Engineer: The nanobody covers a mostly helical patch on an MmcQ/YjbR family DNA-binding protein from Enterobacterales, where leucines and a tyrosine lie among charged side chains. Numbering is sequential along each chain.

The target is: MTNSDLLTYCMSKPGAEQSVHSDWKATQIKSNGVLFAMVHEVKGRPAVSLKSTPALAELLREEHNDIFPSQHLNKSHWSTLYLDGSLKDSQIYYLVDASFDQIATVK

The starting binder is: QLQLVESGGGLVQAGGSMRLSCAASRNIGFVYSGWHRQAPGKQRELVAKIFAGEPSYADSVKGRFTISRDNTKNTVYLQMNSLKVEDTAVYYCAALGVSSEGMYWGQGTQVTVSS

Predicted complex (target, then binder):
Amino acid sequence: MTNSDLLTYCMSKPGAEQSVHSDWKATQIKSNGVLFAMVHEVKGRPAVSLKSTPALAELLREEHNDIFPSQHLNKSHWSTLYLDGSLKDSQIYYLVDASFDQIATVK
Amino acid sequence: QLQLVESGGGLVQAGGSMRLSCAASRNIGFVYSGWHRQAPGKQRELVAKIFAGEPSYADSVKGRFTISRDNTKNTVYLQMNSLKVEDTAVYYCAALGVSSEGMYWGQGTQVTVSS
């Protein structure tokens, strides 16, 4: 999928708002002020950074050698994955949902 | 806390079919659901998994086993067809939820395939 496809999906989430982080050349997507996705490029490839528990982040990196810790965000809770990498589109959408649900359950 | 309970194991003749169930005690969003097995004197091995909604299988069971999930029942299934004696093992359910601190494991269910 493209960055545009992913942005459209993220913006479908309740309360989603986007803003551009010019220093990182990234689009941040927040719900009620809480970040759940960051859409950007890594090494010229479309990528997204998503939030998870440390356990899920570890599993993702074990299952896929092209998933890595976020450069800009908390490395134990944020993983970066390529939109053109080893994950299918359906898995990327699933992980966006998981990231959104993670922030919806945080007190 | 979260408990995983396997059921459906038992004795079956080679060529037969069996369905294993793994019921979770709570409805949490599962990112990983999997079946592992351990035969006597062997290491535990992955049999089948659903990871981020996508099923995959060990080569030894492809075309014979099917993993599926019923989210309304918090249950993952393993349909085992064309069973072979080498499928004899204790089968363990494993799961990771989106908010989990670690992998959860069931206590296992014995599957015995007789010739």
């Amino acid at each position: 999928m493209t960055n545009s496809d992913l942005l459209t999906y993220c913006m479908s989430k309740p309360g989603a708002e986007q803003s551009v982080h010019s220093d990182w050349k990234a689009t941040q997507i927040k719900s009620n002020g809480v970040l759940f996705a960051m859409v950007h490029e890594v090494k010229g490839r479309p990528a997204v950074s998503l939030k998870s528990t440390p356990a899920l982040a570890e599993l993702l990196r074990e299952e896929h050698n092209d998933i890595f810790p976020s450069q800009h965000l908390n490395k134990s809770h944020w993983s970066t994955l390529y939109l053109d990498g080893s994950l299918k589109d359906s898995q990327i959408y699933y992980l966006v949902d998981a990231s959104f649900d993670q922030i919806a359950t945080v007190k | 806390q979260l408990q995983l309970v396997e059921s459906g194991g038992g004795l079956v003749q080679a060529g037969g079919s069996m369905r294993l169930s793994c019921a979770a005690s709570r409805n949490i969003g599962f990112v990983y659901s999997g079946w592992h097995r351990q035969a006597p004197g062997k290491q535990r091995e992955l049999v089948a998994k659903i990871f981020a909604g996508e099923p995959s299988y060990a080569d030894s069971v492809k075309g014979r086993f099917t993993i599926s999930r019923d989210n309304t029942k918090n249950t993952v299934y393993l349909q085992m067809n064309s069973l072979k004696v080498e499928d004899t093992a204790v089968y363990y359910c494993a799961a990771l939820g989106v908010s989990s601190e670690g992998m959860y494991w069931g206590q296992g269910t014995q599957v015995t395939v007789s010739s």

Analyst: One side of that patch carries target A55, L56, L59, L60 and E63, and the other Q91, Y94, L95 and A98. Every structure and outcome here is a computed prediction about the interface, not a measurement.

Engineer: Binder Y32, in CDR1, rests on target L59. Is predicted binding tighter or looser after Y32N?

Analyst: Much looser. No reliable pose emerges. Asparagine is probably too short and polar to cover the leucine.

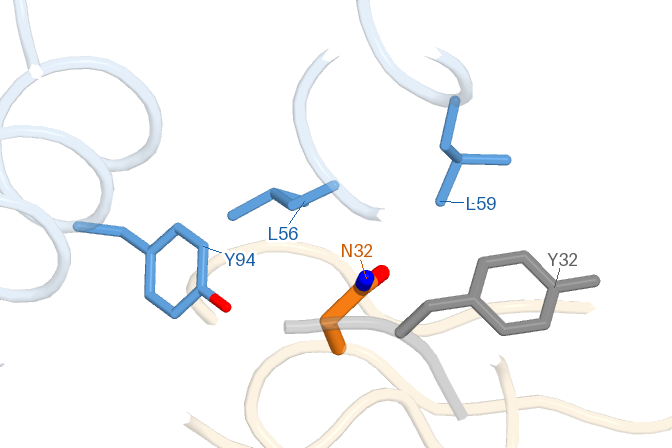
Y32N near target L56, L59 and Y94, with the old side chain gray, the new one orange and target residues blue. Only one of the repeated predictions is pictured each time, with dashes for its possible hydrogen bonds; a bond that most other predictions lack is treated as absent in the text.

Engineer: Binder V31 touches target L56 and Y94. In CDR3, V98 meets target A98, and S100 has a backbone hydrogen bond with target T53. Up, down or flat: modelled binding after V31I+V98Y+S100Y?

Analyst: Down. The mutant cannot be placed with confidence. Added bulk may be responsible, but no single change can be blamed.

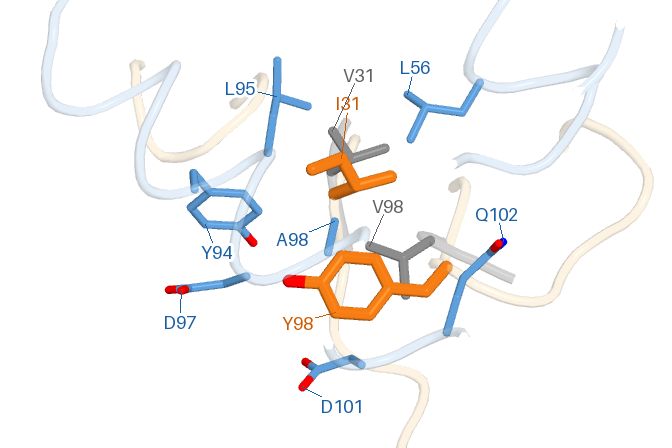
V98Y and V31I near target L56, Y94 and A98.

Engineer: Binder A52, in CDR2, sits against target Q91 and Y94. True or false: A52Y strengthens predicted binding.

Analyst: False; it is essentially unchanged. Tyrosine also reaches target L60, but binder F30 and F51 lose their backbone hydrogen bonds with target Y94 and Q91, which may cancel the gain.

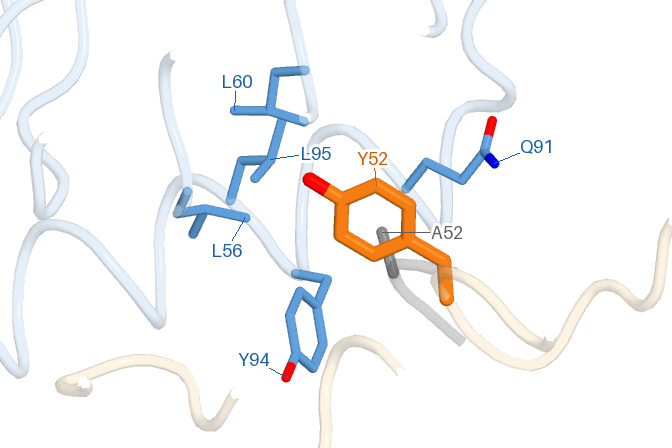
A52Y among target L60, Q91 and Y94.

Engineer: Binder K49, in CDR2, forms a salt bridge with target E63. Tighter or looser after K49H?

Analyst: Neither, really, in the prediction. Histidine only grazes the glutamate, suggesting the bridge is dispensable here. The parent sequence keeps lysine.

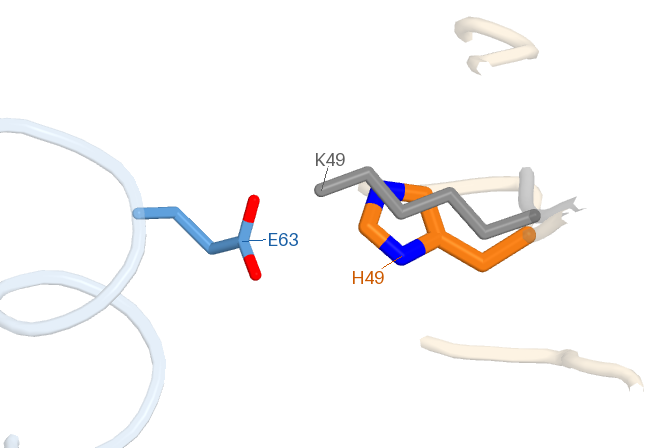
K49H beside target E63.

Engineer: Binder E54, in CDR2, bridges to target K88, hydrogen-bonds to S90 and touches Q91. Binder L96, in CDR3, covers target A55, L56 and L59, while V98 meets target A98. Where does E54Y+L96Y+V98L send predicted binding?

Analyst: Down. Y96 adds hydrogen bonds to the backbone of target A55 and L56, and L98 keeps valine's contact, but Y54 gives up the salt bridge and hydrogen bond. Those losses may outweigh the additions, though the effects are not separated.

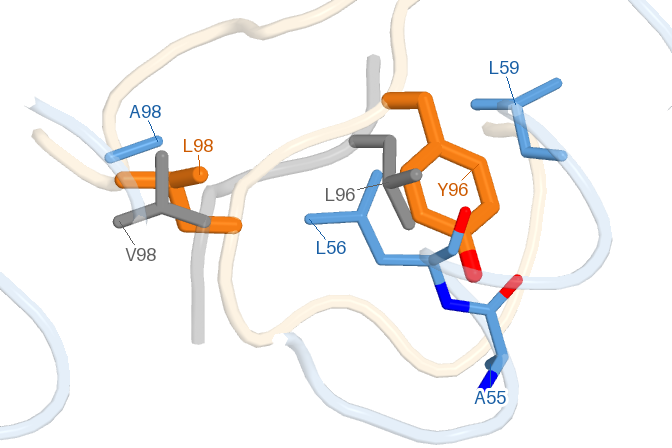
L96Y and V98L with target A55, L56, L59 and A98.

Engineer: Back to binder Y32, on target L59. True or false: Y32W strengthens binding.

Analyst: True, predicted binding improves, and W32 enters the parent sequence. Tryptophan keeps L59 while leaning on target E63 and hydrogen-bonding to it. A broad ring with an NH donor plausibly suits a leucine beside an acid. Binder F51 also shifts from target L59 toward L87, Q91 and L95.

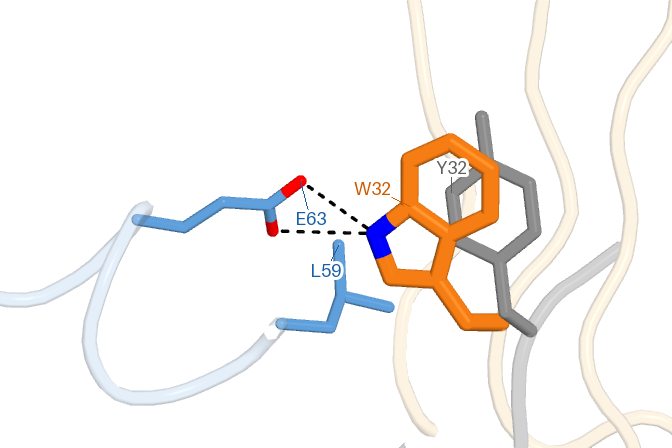
Y32W against target L59 and E63.

Engineer: With W32 spanning target L59 and E63, is binding tighter or looser after W32R?

Analyst: About the same, as modelled, so W32 stays. Arginine lies along L59 and forms a salt bridge with E63, so its long stem and charged tip seem to do similar jobs.

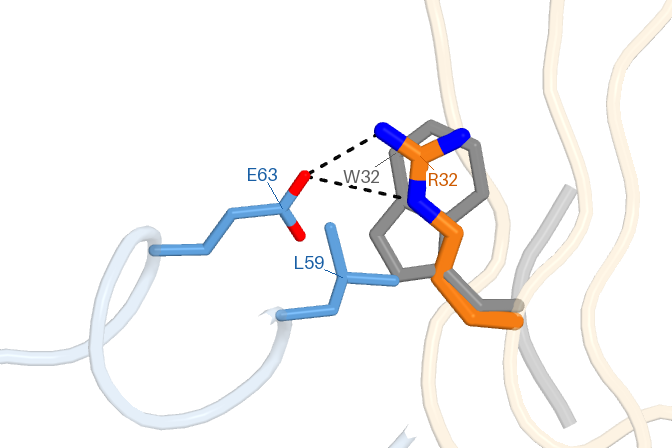
W32R beside target L59 and E63.

Engineer: Binder V98 now touches target Y94 and A98, with a backbone hydrogen bond to Q102. Up, down or flat after V98Y alone?

Analyst: Predicted binding goes down. Tyrosine keeps the same partners, so the contacts do not explain the drop.

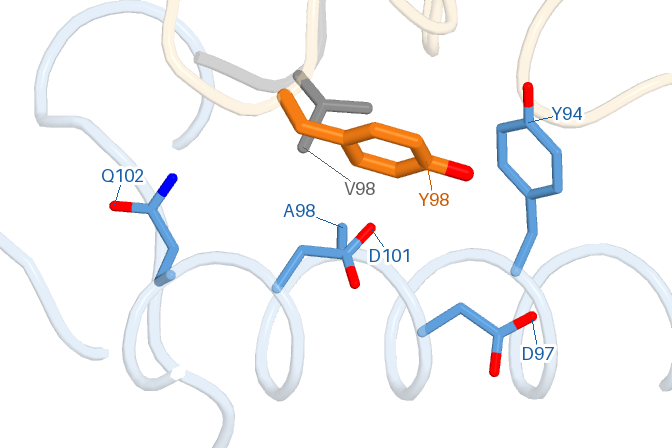
V98Y near target Y94, A98 and Q102.

Engineer: Binder F51 nestles among target L60, L87, Q91 and L95. Binder W32 holds target L59 and E63, and A52 meets target Q91 and Y94. True or false: W32D+F51I+A52W strengthens binding.

Analyst: False; it is predicted to be far weaker, with no dependable pose. Aspartate may be repelled by target E63, and tryptophan may crowd its site, but neither effect is isolated.

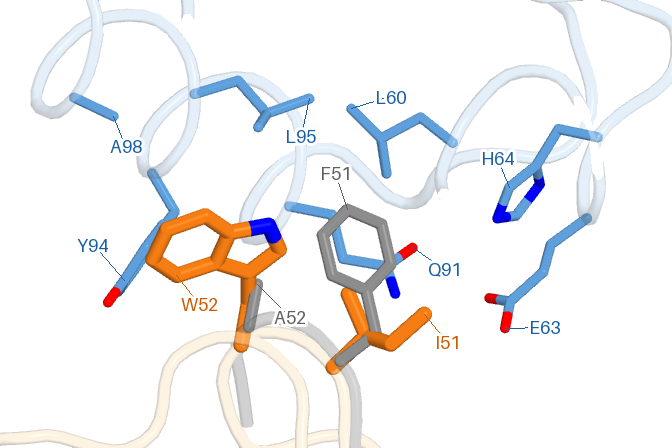
A52W and F51I laid onto the parent sequence's pose, near target L60, E63, Q91 and Y94.

Engineer: Besides that nest of contacts, binder F51 has a backbone hydrogen bond with target Q91. Tighter or looser after F51V?

Analyst: Tighter by prediction, and V51 is carried forward. Valine keeps the bond but leaves the leucines for target E63. Binder A52 gains target L95, and binder R69 hydrogen-bonds to target Y94. Removing the ring may let the loop settle better, although a few other contacts disappear.

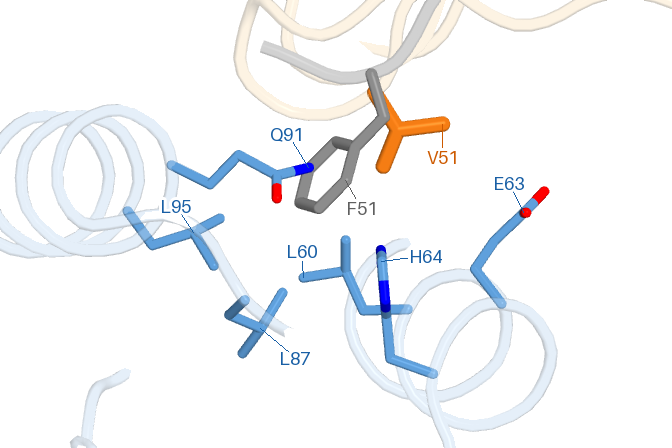
F51V among target L60, E63, L87, Q91 and L95.

Engineer: Binder G29, in CDR1, has no steady partner, V51 touches target E63, and L96 covers target A55, L56 and L59. Up, down or flat after G29I+V51L+L96F?

Analyst: Up, in the prediction, and all three join the parent sequence. I29 reaches target Y94 and D101, while L51 and F96 keep their predecessors' partners. Extra nonpolar coverage probably helps, but the credit belongs to the set.

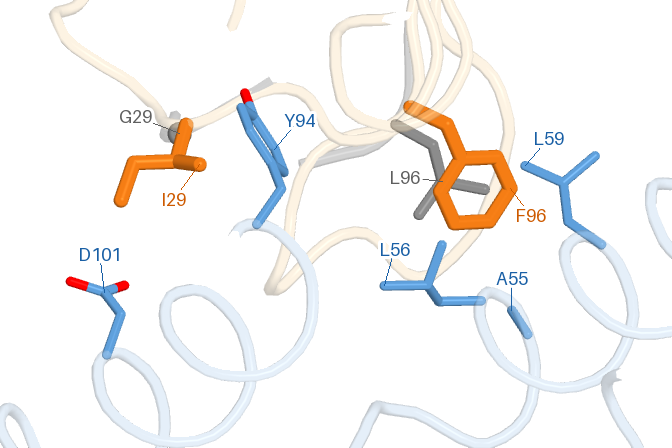
L96F and G29I with target A55, L56, L59, Y94 and D101.

Engineer: Binder L51 and F96 hold those same sites, and S99 in CDR3 just brushes target T53 and Q102. True or false: L51F+F96L+S99Y strengthens binding.

Analyst: False; computed binding gets much weaker. F51 returns to the target leucines, L96 keeps the same partners, Y99 finds target T105, and binder I29 loses both contacts. The ring at 51 may displace the binder, consistent with F51V, though the other changes could contribute.

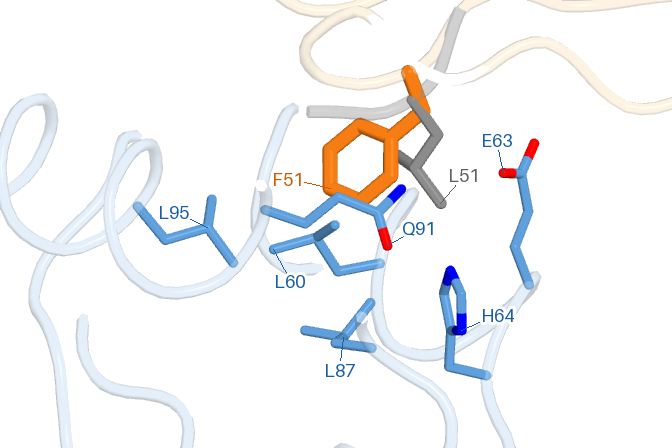
L51F among target L60, L87, Q91 and L95.

Engineer: Binder A52 now fits against target Q91, Y94 and L95. Tighter or looser after A52L?

Analyst: Far looser, as predicted. Leucine adds target L60, but binder W32 stops leaning on target E63. Size alone cannot explain it, since tyrosine is tolerated in the starting binder. Perhaps the resettled loop has less room.

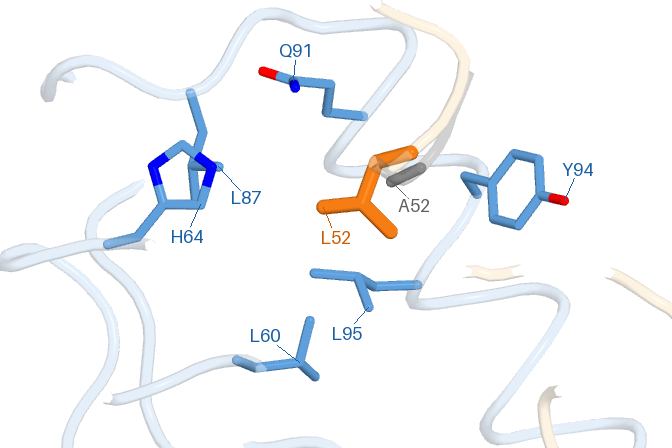
A52L among target L60, Q91, Y94 and L95.

Engineer: Binder A52 keeps those three partners, V98 contacts target A98 and Q102, and M103 in CDR3 skims target L59. Up, down or flat after A52V+V98Y+M103E?

Analyst: Sharply down in the prediction, with no trustworthy pose. V98Y is unfavorable alone, and branching at 52 or a charge near the target leucine may add to the cost.

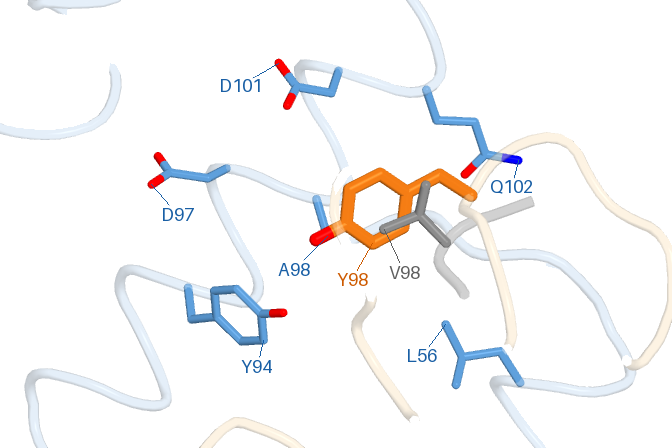
V98Y near target Y94, A98, D101 and Q102.

Engineer: Binder I28, in CDR1, makes no lasting target contact. True or false: I28D strengthens binding.

Analyst: True, modelled binding improves, and the parent sequence takes D28. The contacts offer no explanation: aspartate sits near the like charge of target D101, and binder V98 and S100 lose their backbone hydrogen bonds with the target.

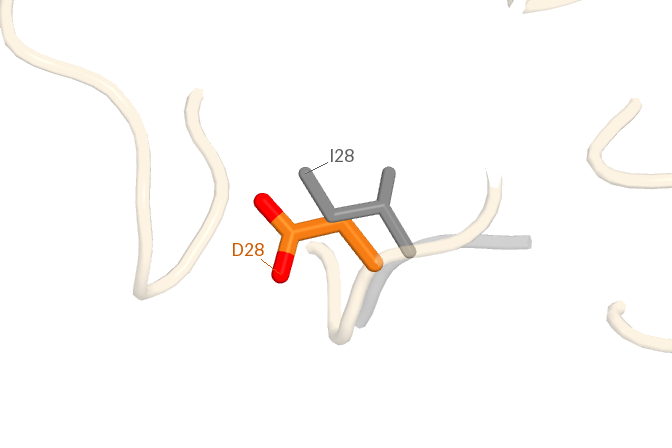
I28D, with no target residue close enough to be drawn.

Engineer: Binder G53, in CDR2, grazes target Y94, F96 covers target A55, L56 and L59, and V98 meets target A98. Tighter or looser after G53K+F96I+V98A?

Analyst: Looser, as computed. K53 lies against target Y94 and the smaller CDR3 residues keep their partners, but binder W32 and A52 lose packing against target E63 and L95. The fit may be less snug despite gains elsewhere, with no single change clearly responsible.

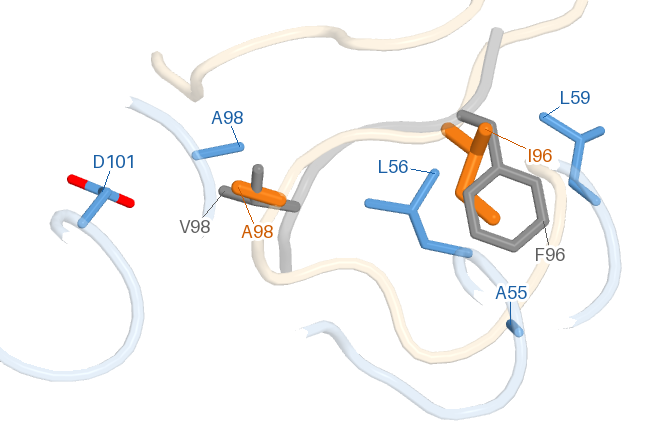
V98A and F96I with target A55, L56, L59 and A98.

Engineer: Binder V98 still rests on target A98. Up, down or flat after V98F?

Analyst: Expected binding is down, even though phenylalanine adds target Y94 and D101 and a backbone hydrogen bond with Q102. Together with V98Y, this suggests an aromatic ring fits poorly here.

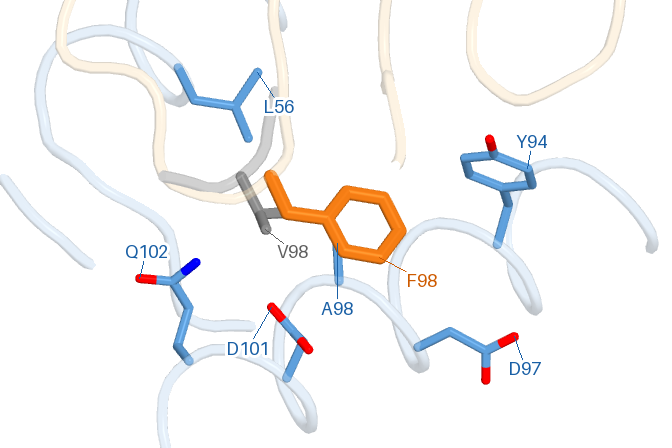
V98F near target Y94, A98, D101 and Q102.

Engineer: Binder W32 touches target L59 and E63, hydrogen-bonding to the latter. True or false: W32Y strengthens binding.

Analyst: False; predicted binding is essentially unchanged, and W32 stays. Tyrosine now touches both residues without the hydrogen bond, so reaching both may matter more than the bond itself.

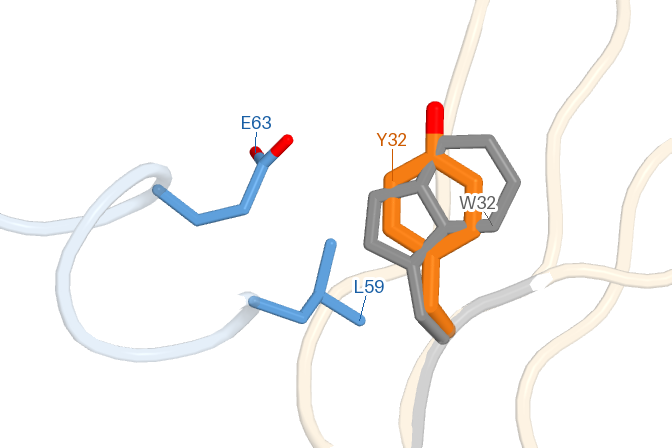
W32Y against target L59 and E63.

Engineer: Which design comes out best overall?

Analyst: The one carrying I28D+G29I+Y32W+F51L+L96F, which has a confidently modelled interface and is predicted to bind far better than the start.

Its sequence is: QLQLVESGGGLVQAGGSMRLSCAASRNDIFVWSGWHRQAPGKQRELVAKILAGEPSYADSVKGRFTISRDNTKNTVYLQMNSLKVEDTAVYYCAAFGVSSEGMYWGQGTQVTVSS

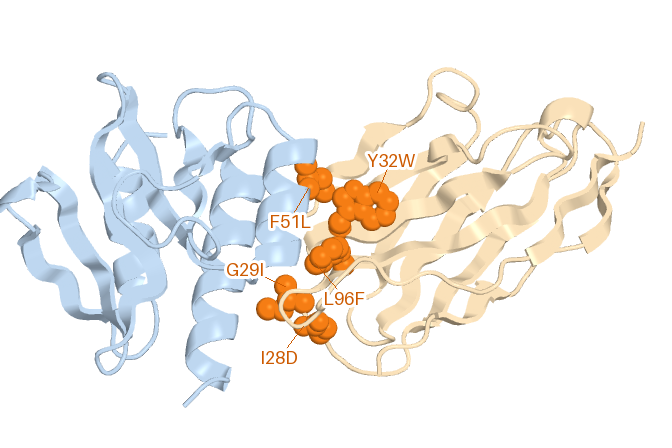
The whole final complex, with the target pale blue, the binder pale orange and side chains that differ from the start as orange spheres.

Engineer: What does this target want from a binder?

Analyst: The predictions favor a long or aromatic side chain at binder 32 that spans target L59 and E63: tryptophan, arginine or, in the final setting, tyrosine. In CDR2 they favor an aliphatic residue at 51 and alanine at 52, tucked against target Q91, Y94 and L95. In CDR3 they favor valine at 98, over target A98.

Binder I29 on target Y94 and D101, and F96 on target A55, L56 and L59, supply hydrophobic cover, though they are supported only as a group with L51. The salt bridge from binder E54 to target K88 may be worth keeping, whereas the one from K49 seems optional. Binder D28 is favored for unclear reasons.

The predictions argue against short polar residues at 32, phenylalanine at 51, leucine at 52 and aromatic rings at 98. On this surface, a side chain that touches more of the target often fares worse.